Biochemist: The target is an ANTAR domain-containing protein from Streptomyces, possibly just one domain of it. Its sequence is: MPGATTPCEERRLLTAGDSARNVDLVAEVLELRSENVELNKALSSRAVIDQARGMVMALAPCSSAPAWGLLVEVSQHCNVKLREVAAALVATTEGEPLPRQMQRELRRALRRLNDRR

The binder is a nanobody, with this starting sequence: QVQLVESGGGLVQPGGSLRLSCAASGFTSSLYVMTWVRQAPGKGPEWIAVIWGDIPLNRTDSTKGRFTISRDNAKNTLYLQMTSLKPEDTALYYCAKGRLVGTSLYVKYRGPGTQVTVSS

A model of the two together, with the target as the first chain:
């Protein structure tokens, strides 16, 4: 009589399966919200980097490729992420001074760029 | 209330030196990109130097090595030290508060200027 215990166990599995599927749906929603936050952060980072590149292009002055290279150079010499360099440069338009090491490396990079022209 | 007043211009012989001053009032100039611009007769304005924070930037090859922009934050005053002056440097010189829009630097506020004349 192999089916006598199966119906009771099957009902519990179906109930557990529904609960597990609801938990899976909640986990998926939370993961999608986390991914959305990370994607928005990435888009914001590109915007601030583009703004900082434009500032360098205007102030040096120089074209886009040398401005990009300058930002990378400052990032590498300061050992900070490119977005952090860019955000600090953009903040100067609101009166916020650059960190001292970044100011020093920016001055060096700008001098080298100016000497090559 | 924002005001920029230049001084220190005049008549000078080739090879001479001048120091231009720009007194700022109504704002803290150390918080902004400040610039020296010159305009010779019959020519458009020429951005010759900017100062960004404490970083001086020379924008014109013909003045590179001869003109130095600086700032005294305590006096809220911008300077242009000019040496080895040439007749081609004859122009109206004015300081300006810069505004960055995209990849361009625009004049936001400027002074009336000070005349520099270099002739024998």
């Amino acid at each position: 009589m192999p089916g006598a215990t199966t119906p009771c166990e099957e009902r519990r599995l179906l109930t557990a399966g529904d609960s597990a599927r609801n938990v899976d749906l909640v986990a998926e929603v939370l993961e999608l919200r986390s991914e959305n936050v990370e994607l928005n952060k990435a888009l914001s980072s590109r915007a601030v980097i583009d703004q900082a590149r434009g500032m360098v292009m205007a102030l040096a002055p120089c074209s886009s490729a040398p401005a990009w290279g300058l930002l990378v150079e400052v990032s590498q010499h300061c050992n900070v992420k490119l977005r952090e360099v860019a955000a600090a440069l953009v903040a100067t338009t609101e009166g916020e001074p650059l960190p001292r090491q970044m100011q020093r490396e920016l001055r060096r990079a700008l001098r080298r760029l100016n000497d090559r022209r | 209330q924002v005001q920029l007043v230049e001084s220190g211009g005049g008549l000078v012989q080739p090879g001479g030196s001048l120091r231009l001053s720009c007194a700022a009032s109504g704002f803290t100039s150390s918080l902004y990109v400040m610039t020296w611009v010159r305009q010779a007769p019959g020519k458009g304005p020429e951005w010759i130097a900017v100062i960004w924070g404490d970083i001086p930037l020379n924008r014109t090859d013909s003045t590179k090595g001869r003109f130095t922009i600086s700032r005294d934050n305590a006096k809220n005053t911008l300077y242009l030290q000019m040496t080895s002056l040439k007749p081609e440097d004859t122009a109206l010189y004015y300081c300006a508060k810069g505004r960055l829009v995209g990849t361009s630097l625009y004049v936001k506020y400027r002074g009336p200027g000070t005349q520099v004349t270099v002739s024998s």

Where does it sit?

Structural biologist: On a mostly helical surface. The target's Met55, Leu59, Leu89, Leu106 and Leu110 form a hydrophobic patch, bordered by polar residues such as Thr92, Gln103 and Arg107 and by a loop at Gly95. Numbering is sequential along each chain and follows no antibody scheme. All structures and changes in binding here are computed, not measured.

Biochemist: The first step is p.Leu100Phe in CDR3, where the leucine rests against the target's Met55 and Leu59. What does a ring do there?

Structural biologist: It is predicted to be neutral, so the starting design stays. Phe100 keeps both partners and adds the target's Ala58 and Thr93, but the binder's Thr103 and Leu105 lose contact with the target's Met57 and Leu59, respectively. The gains and losses may cancel.

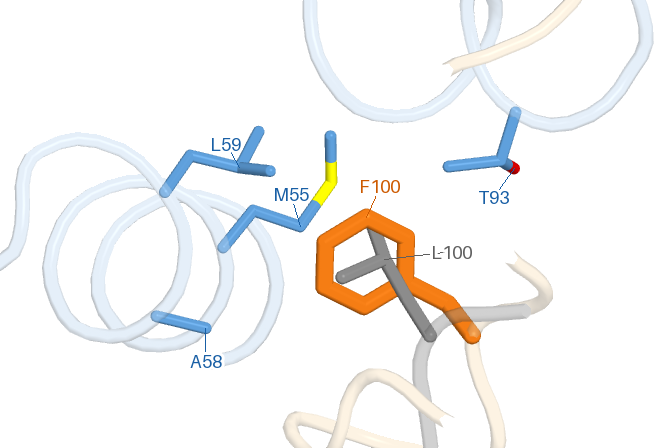
Close-up of p.Leu100Phe, with the old side chain gray, the new one orange and the target's Met55, Ala58, Leu59 and Thr93 blue. Throughout, dashed lines are the polar contacts of just the one model drawn; the text goes by what most predictions agree on, which may be fewer bonds.

Biochemist: Next is p.Ile55Tyr/p.Arg59Ser in CDR2. Ile55 lies against the target's Leu106, Arg107 and Leu110. Arg59 hydrogen-bonds to the target backbone at Ala58 and Leu59 and touches Pro61.

Structural biologist: Predicted affinity decreases sharply, and the pair is dropped. The variant cannot be placed reliably, so its contacts are unknown. Crowding by tyrosine and the loss of arginine's hydrogen bonds are both plausible causes, which this step cannot separate.

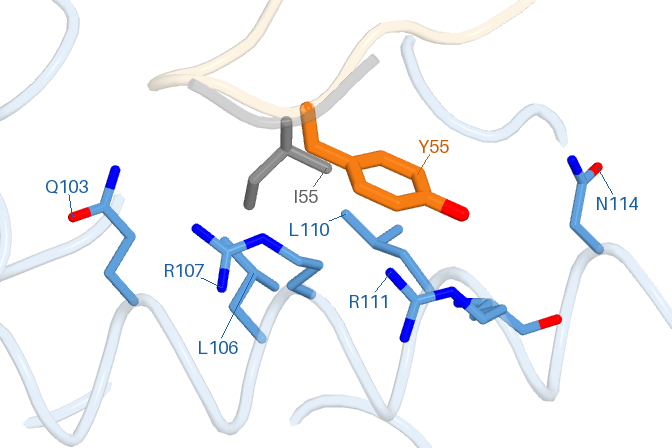
The p.Ile55Tyr substitution, with target residues including Leu106, Arg107 and Leu110.

Biochemist: What about p.Asn58Ala? This CDR2 asparagine only grazes the target's Ala60 and Asn114.

Structural biologist: It is computed to be strongly unfavorable, and Asn58 stays. No dependable binding arrangement emerges, which such faint contacts do not explain. Perhaps the asparagine shapes the loop that presents the binder's Leu57 and Arg59.

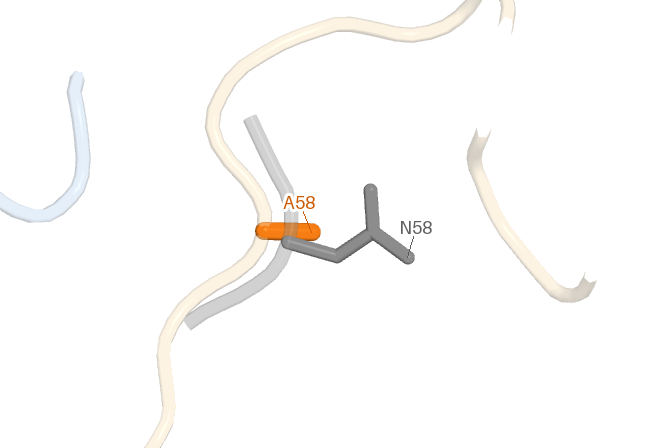
The p.Asn58Ala substitution, with no target residue near enough to be drawn.

Biochemist: Beside it, Leu57 nestles against the target's Leu59 and Leu110. How does p.Leu57Asp fare?

Structural biologist: That variant is expected to be a much weaker binder and is set aside. Its position on the target is uncertain. Pressing a carboxylate against leucines would strip away its water without supplying a polar partner, which is the likely penalty.

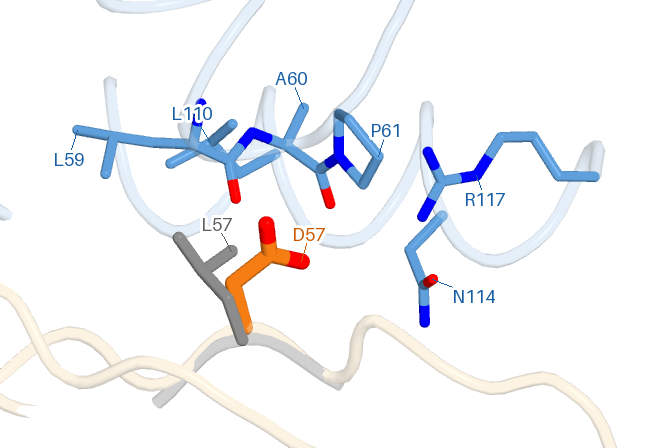
The p.Leu57Asp variant laid onto the earlier pose, near the target's Leu59, Ala60, Leu110 and Asn114.

Biochemist: Then p.Leu31Ala/p.Leu57Lys puts a positive charge at that same spot and shortens Leu31 in CDR1, which touches the target's Gly95.

Structural biologist: The pair is predicted to be highly deleterious, so both leucines remain. Again there is no trustworthy pose. Taken with aspartate, this suggests that position 57 suits neither charge, although the alanine could contribute here.

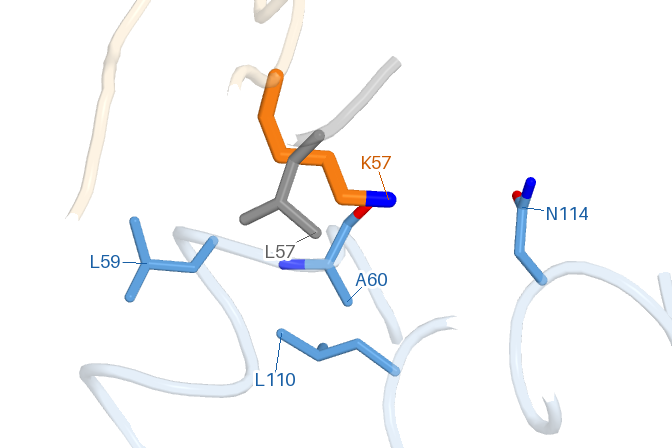
The p.Leu57Lys substitution beside the target's Leu59, Ala60, Leu110 and Asn114.

Biochemist: Asp54 in CDR2 touches and hydrogen-bonds to the target's Gln103, and forms a salt bridge with its Arg107. What happens with p.Asp54Ser?

Structural biologist: Predicted affinity is about unchanged, and aspartate is retained. Serine gives up the salt bridge but still hydrogen-bonds to Gln103, and a backbone hydrogen bond to Arg107 appears. These polar links apparently make the charge dispensable.

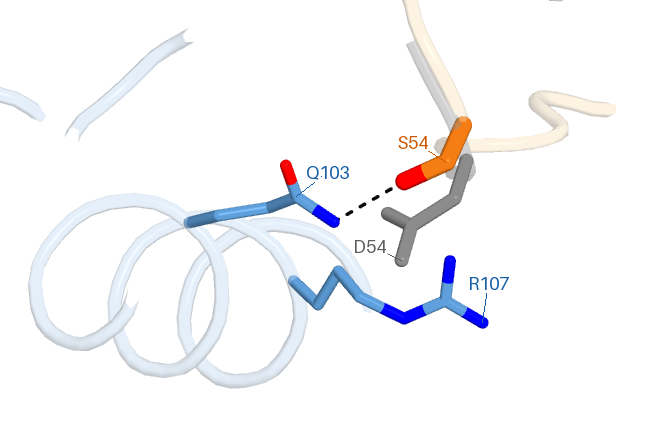
The p.Asp54Ser substitution with the target's Gln103 and Arg107.

Biochemist: In CDR1, Val33 leans on the target's Leu59. What does p.Val33Ile do?

Structural biologist: It is predicted to be beneficial, giving the best design so far. Ile33 meets the same leucine and gains no new partner. Its extra carbon probably fills the space more snugly while preserving the branched shape.

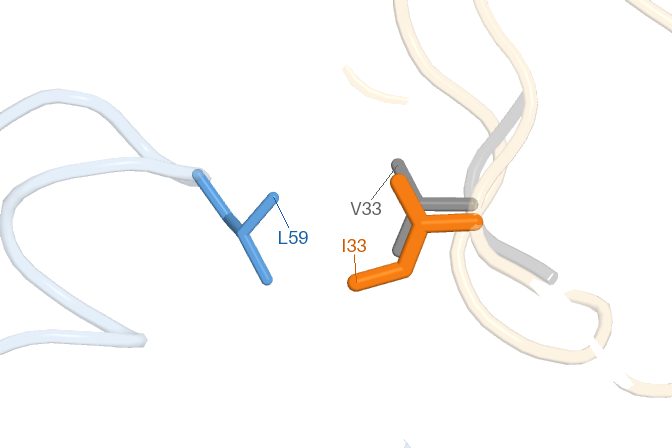
The p.Val33Ile substitution next to the target's Leu59.

Biochemist: With Ile33 carried forward, the next step is p.Thr103Ser. In this design the CDR3 threonine contacts the target's Gly54 and Met57.

Structural biologist: That is computed to be neutral and is not adopted. Serine reaches the same residues, so threonine's methyl group seems to add little.

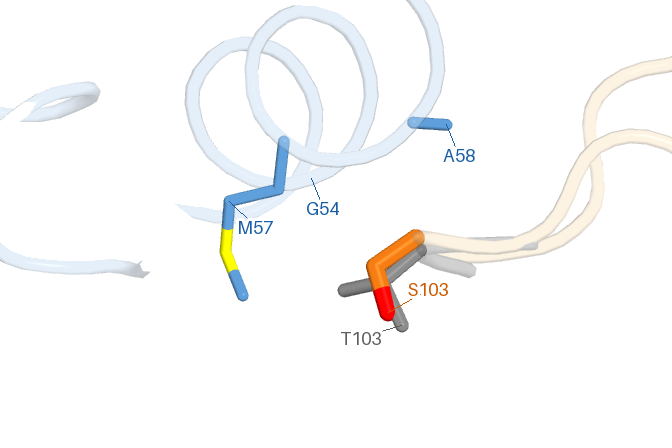
The p.Thr103Ser substitution with the target's Gly54, Met57 and Ala58.

Biochemist: And p.Gly102Arg/p.Ser104Thr, on either side of it? Gly102 just brushes the target's Gly54 and Met55, and Ser104 its Ala58.

Structural biologist: Predicted affinity increases, and both substitutions are kept. Arg102 makes a backbone hydrogen bond to the target's Gln51, while Thr104 has no lasting contact. The binder's Tyr32 gains the target's Thr93 and Glu94, and its Val50 gains Leu59. Meanwhile, the binder's Leu100 leaves Leu59 and its Thr103 leaves Gly54. The interface may settle into a better fit, but neither substitution can be credited alone.

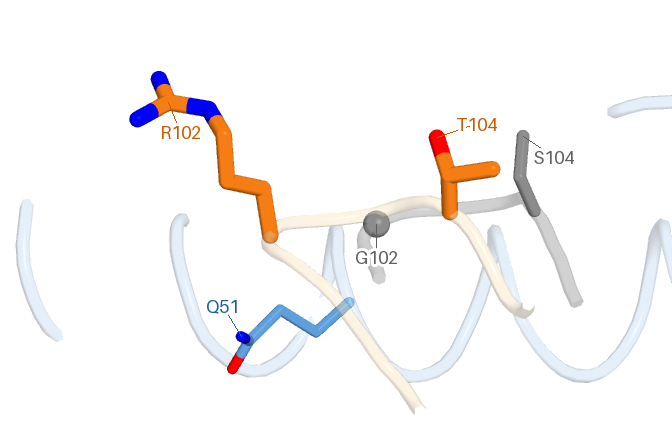
The p.Gly102Arg/p.Ser104Thr pair near the target's Gln51, with the old binder laid onto the new pose.

Biochemist: Tyr32 in CDR1 now lies along the target's Thr93, Glu94 and Gly95. What is the effect of p.Tyr32His?

Structural biologist: It is computed to be unfavorable, so tyrosine stays. His32 holds no steady contact, and the nanobody shifts. Its Val50 and Leu100 lose the target's Leu59 and Gln51, respectively, and new hydrogen bonds from its Asp54 and Lys64 apparently fail to compensate. The smaller, more polar ring probably covers this edge of the site less well.

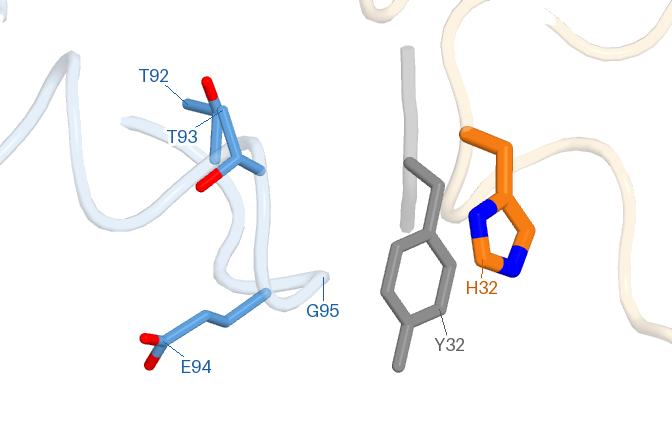
The p.Tyr32His substitution with the target's Thr92, Thr93, Glu94 and Gly95.

Biochemist: Gly98 in CDR3 has no consistent contact with the target. What about p.Gly98Leu?

Structural biologist: This variant is expected to be a stronger binder and becomes the best design so far. The new leucine only skims the target's Leu59 and Thr93, while the binder's Leu105 trades the target's Ala58 for Met55. With so little direct contact, the benefit may come from stiffening CDR3 or supporting it beside the hydrophobic patch.

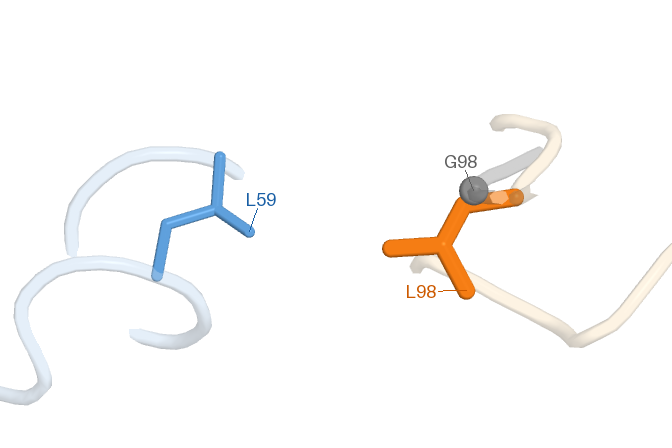
The p.Gly98Leu substitution near the target's Leu59.

Biochemist: On that background comes p.Ile55Tyr by itself. The isoleucine still sits against the target's Leu106, Arg107 and Leu110.

Structural biologist: Predicted affinity decreases, and Ile55 is retained. Tyrosine keeps Arg107 and Leu110 but loses Leu106, suggesting that a long, flat ring fits this helix less well than a compact aliphatic group. It may therefore account for part of the earlier loss with p.Ile55Tyr/p.Arg59Ser, though the background differs.

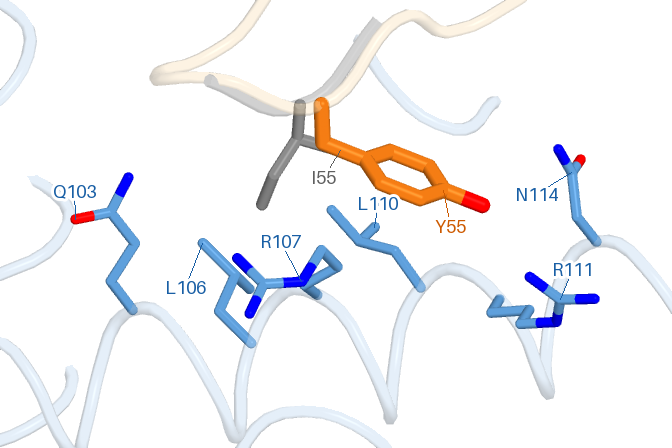
The p.Ile55Tyr substitution among the target's Gln103, Leu106, Arg107 and Leu110.

Biochemist: Trp52 in CDR2 contacts the target's Met55, Leu59, Leu89, Leu106 and Leu110, and hydrogen-bonds to its Thr92. How does p.Trp52Met compare?

Structural biologist: It is predicted to be deleterious and is discarded. Methionine still reaches Leu59, Leu89 and Leu106, but loses Met55, Leu110 and the hydrogen bond. The binder's Asp54 and Ile55 make extra contact with the target's Gln103, yet a slim, flexible chain seems unable to replace the broad indole.

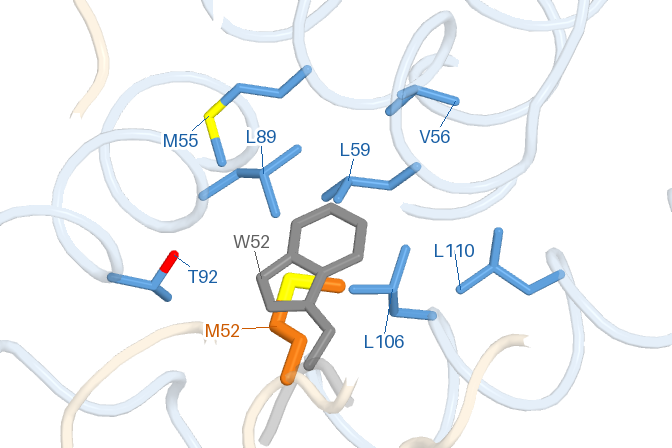
The p.Trp52Met substitution with target residues including Met55, Leu59, Leu89, Thr92 and Leu106.

Biochemist: Back at the binder's Ile55, with its target partners Leu106, Arg107 and Leu110, what does p.Ile55Trp give?

Structural biologist: A weaker binder is expected, so isoleucine stays. Tryptophan keeps those partners and adds the target's own Leu98 and Gln103. However, the binder's Asp54 loses its hydrogen bond to Gln103, and its Leu57 comes off Leu110. As with tyrosine, aromatic bulk appears to disturb the fit of CDR2 against this helix.

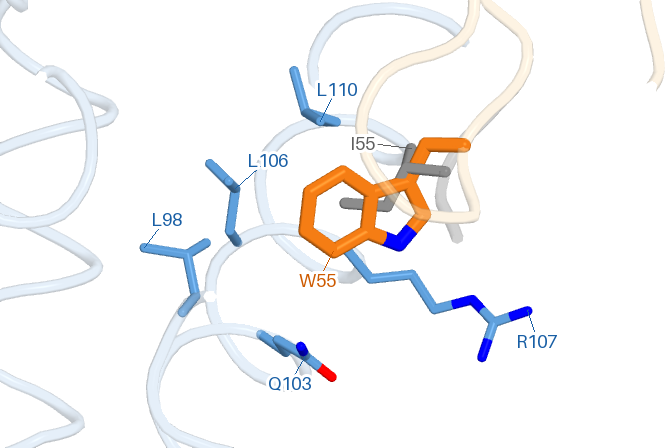
The p.Ile55Trp substitution with the target's Leu98, Gln103, Leu106, Arg107 and Leu110.

Biochemist: And p.Trp52Phe? That puts another aromatic group where the indole spans the hydrophobic patch and bonds to the target's Thr92.

Structural biologist: The substitution is computed to be unfavorable and is not kept. Phenylalanine touches the same target leucines, plus the target's Leu98 and Thr92, but lacks the hydrogen bond and the Met55 contact. The binder's Ile55 also loses Leu106 and Leu110, while contacts form at the target's Asn114 and Arg117. Both replacements for Trp52 forfeit Met55 and the Thr92 bond, so the indole's reach and its NH probably matter.

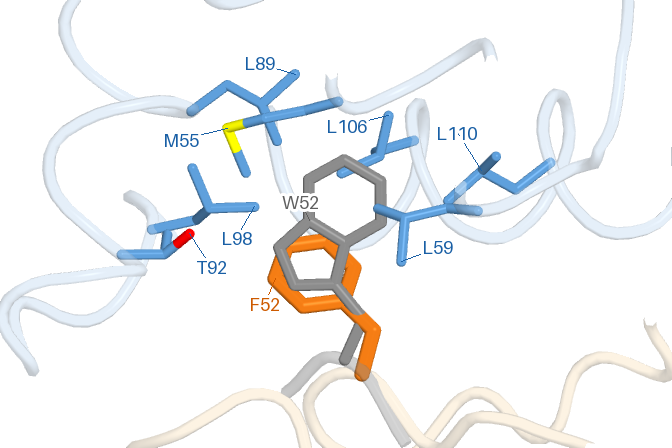
The p.Trp52Phe substitution with target residues including Met55, Leu59, Thr92, Leu106 and Leu110.

Biochemist: Thr103 in CDR3 now rests on the target's Asp50 and Gln51. What follows from p.Thr103Tyr?

Structural biologist: Predicted affinity hardly moves, and threonine remains. Tyrosine contacts the same residues. Since serine is also tolerated in the earlier background, this position appears fairly indifferent to size.

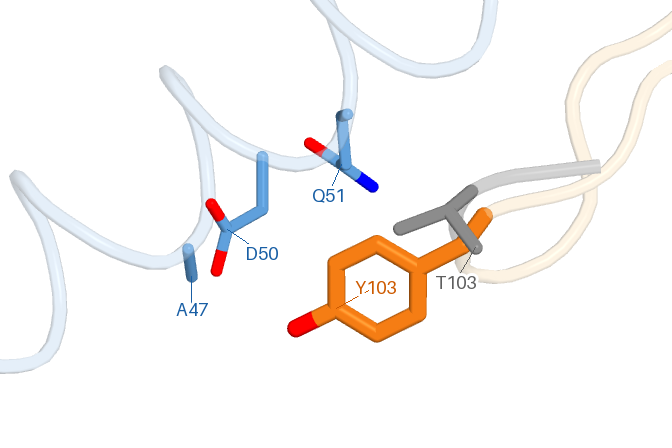
The p.Thr103Tyr substitution beside the target's Ala47, Asp50 and Gln51.

Biochemist: Next is p.Leu31Lys/p.Tyr32Phe in CDR1. Leu31 touches the target's Gly95, and Tyr32 covers its Thr93, Glu94 and Gly95.

Structural biologist: Together they are predicted to be neutral, leaving the best design so far unchanged. Lys31 still meets Gly95, and Phe32 keeps Glu94 and Gly95 while losing Thr93. The binder's Asp54 gains a backbone hydrogen bond to the target's Arg107. Set beside histidine, this suggests that the six-membered ring matters more than the hydroxyl, although the paired substitutions could offset each other.

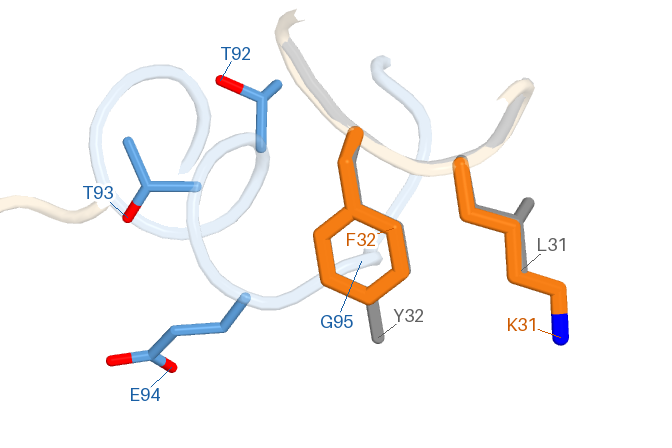
The p.Leu31Lys/p.Tyr32Phe pair with the target's Thr92, Thr93, Glu94 and Gly95.

Biochemist: What about p.Leu105Ile, where the CDR3 leucine presses on the target's Met55 and Leu59?

Structural biologist: It is expected to bind about equally well, and leucine is kept. Isoleucine holds the same partners. The binder's Trp47 picks up the target's Ala58 and Leu59, and the binder's Leu98 settles on Leu59, without a clear computed benefit. Either isomer seems to supply enough nonpolar surface.

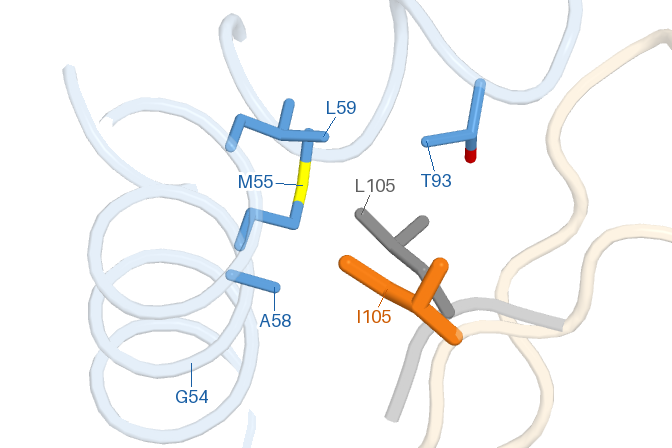
The p.Leu105Ile substitution with the target's Gly54, Met55, Ala58, Leu59 and Thr93.

Biochemist: Which design ranks best overall?

Structural biologist: The one carrying p.Val33Ile/p.Gly98Leu/p.Gly102Arg/p.Ser104Thr. It is expected to be a much stronger binder than the start, and its interface is modelled with confidence. Its sequence is: QVQLVESGGGLVQPGGSLRLSCAASGFTSSLYIMTWVRQAPGKGPEWIAVIWGDIPLNRTDSTKGRFTISRDNAKNTLYLQMTSLKPEDTALYYCAKLRLVRTTLYVKYRGPGTQVTVSS

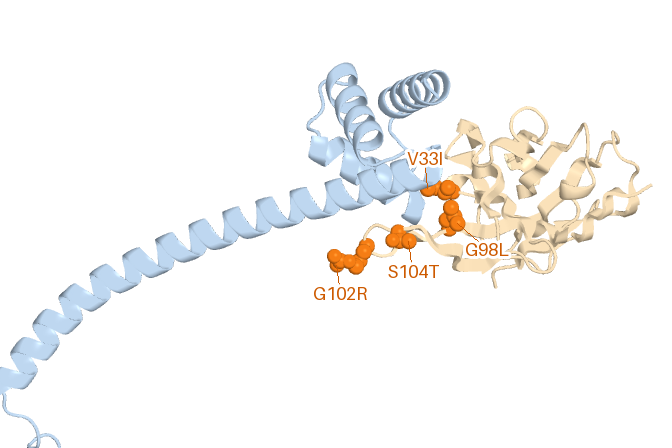
The whole final complex, with the target pale blue, the binder pale orange and side chains that differ from the start as orange spheres.

Biochemist: So what does this target want from a binder?

Structural biologist: The predictions favor well-fitted hydrophobic cover over its Met55, Leu59, Leu89, Leu106 and Leu110. CDR2 supplies the core: tryptophan at 52, which also hydrogen-bonds to the target's Thr92, compact isoleucine at 55 and leucine at 57. Asparagine is favored at 58 despite its faint contact. The binder's Arg59 bonds to the target backbone, but its contribution is never isolated.

Around that core, they favor isoleucine at binder position 33, tyrosine or perhaps phenylalanine at 32, leucine over glycine at 98, and Arg102 with Thr104 as a pair. Binder positions 54, 100, 103 and 105 tolerate the alternatives tried.

They disfavor charge at 57, aromatic bulk at 55, smaller side chains at 52, alanine at 58 and histidine at 32. Reaching more target residues does not by itself raise predicted affinity, particularly when neighboring side chains lose their own contacts in exchange.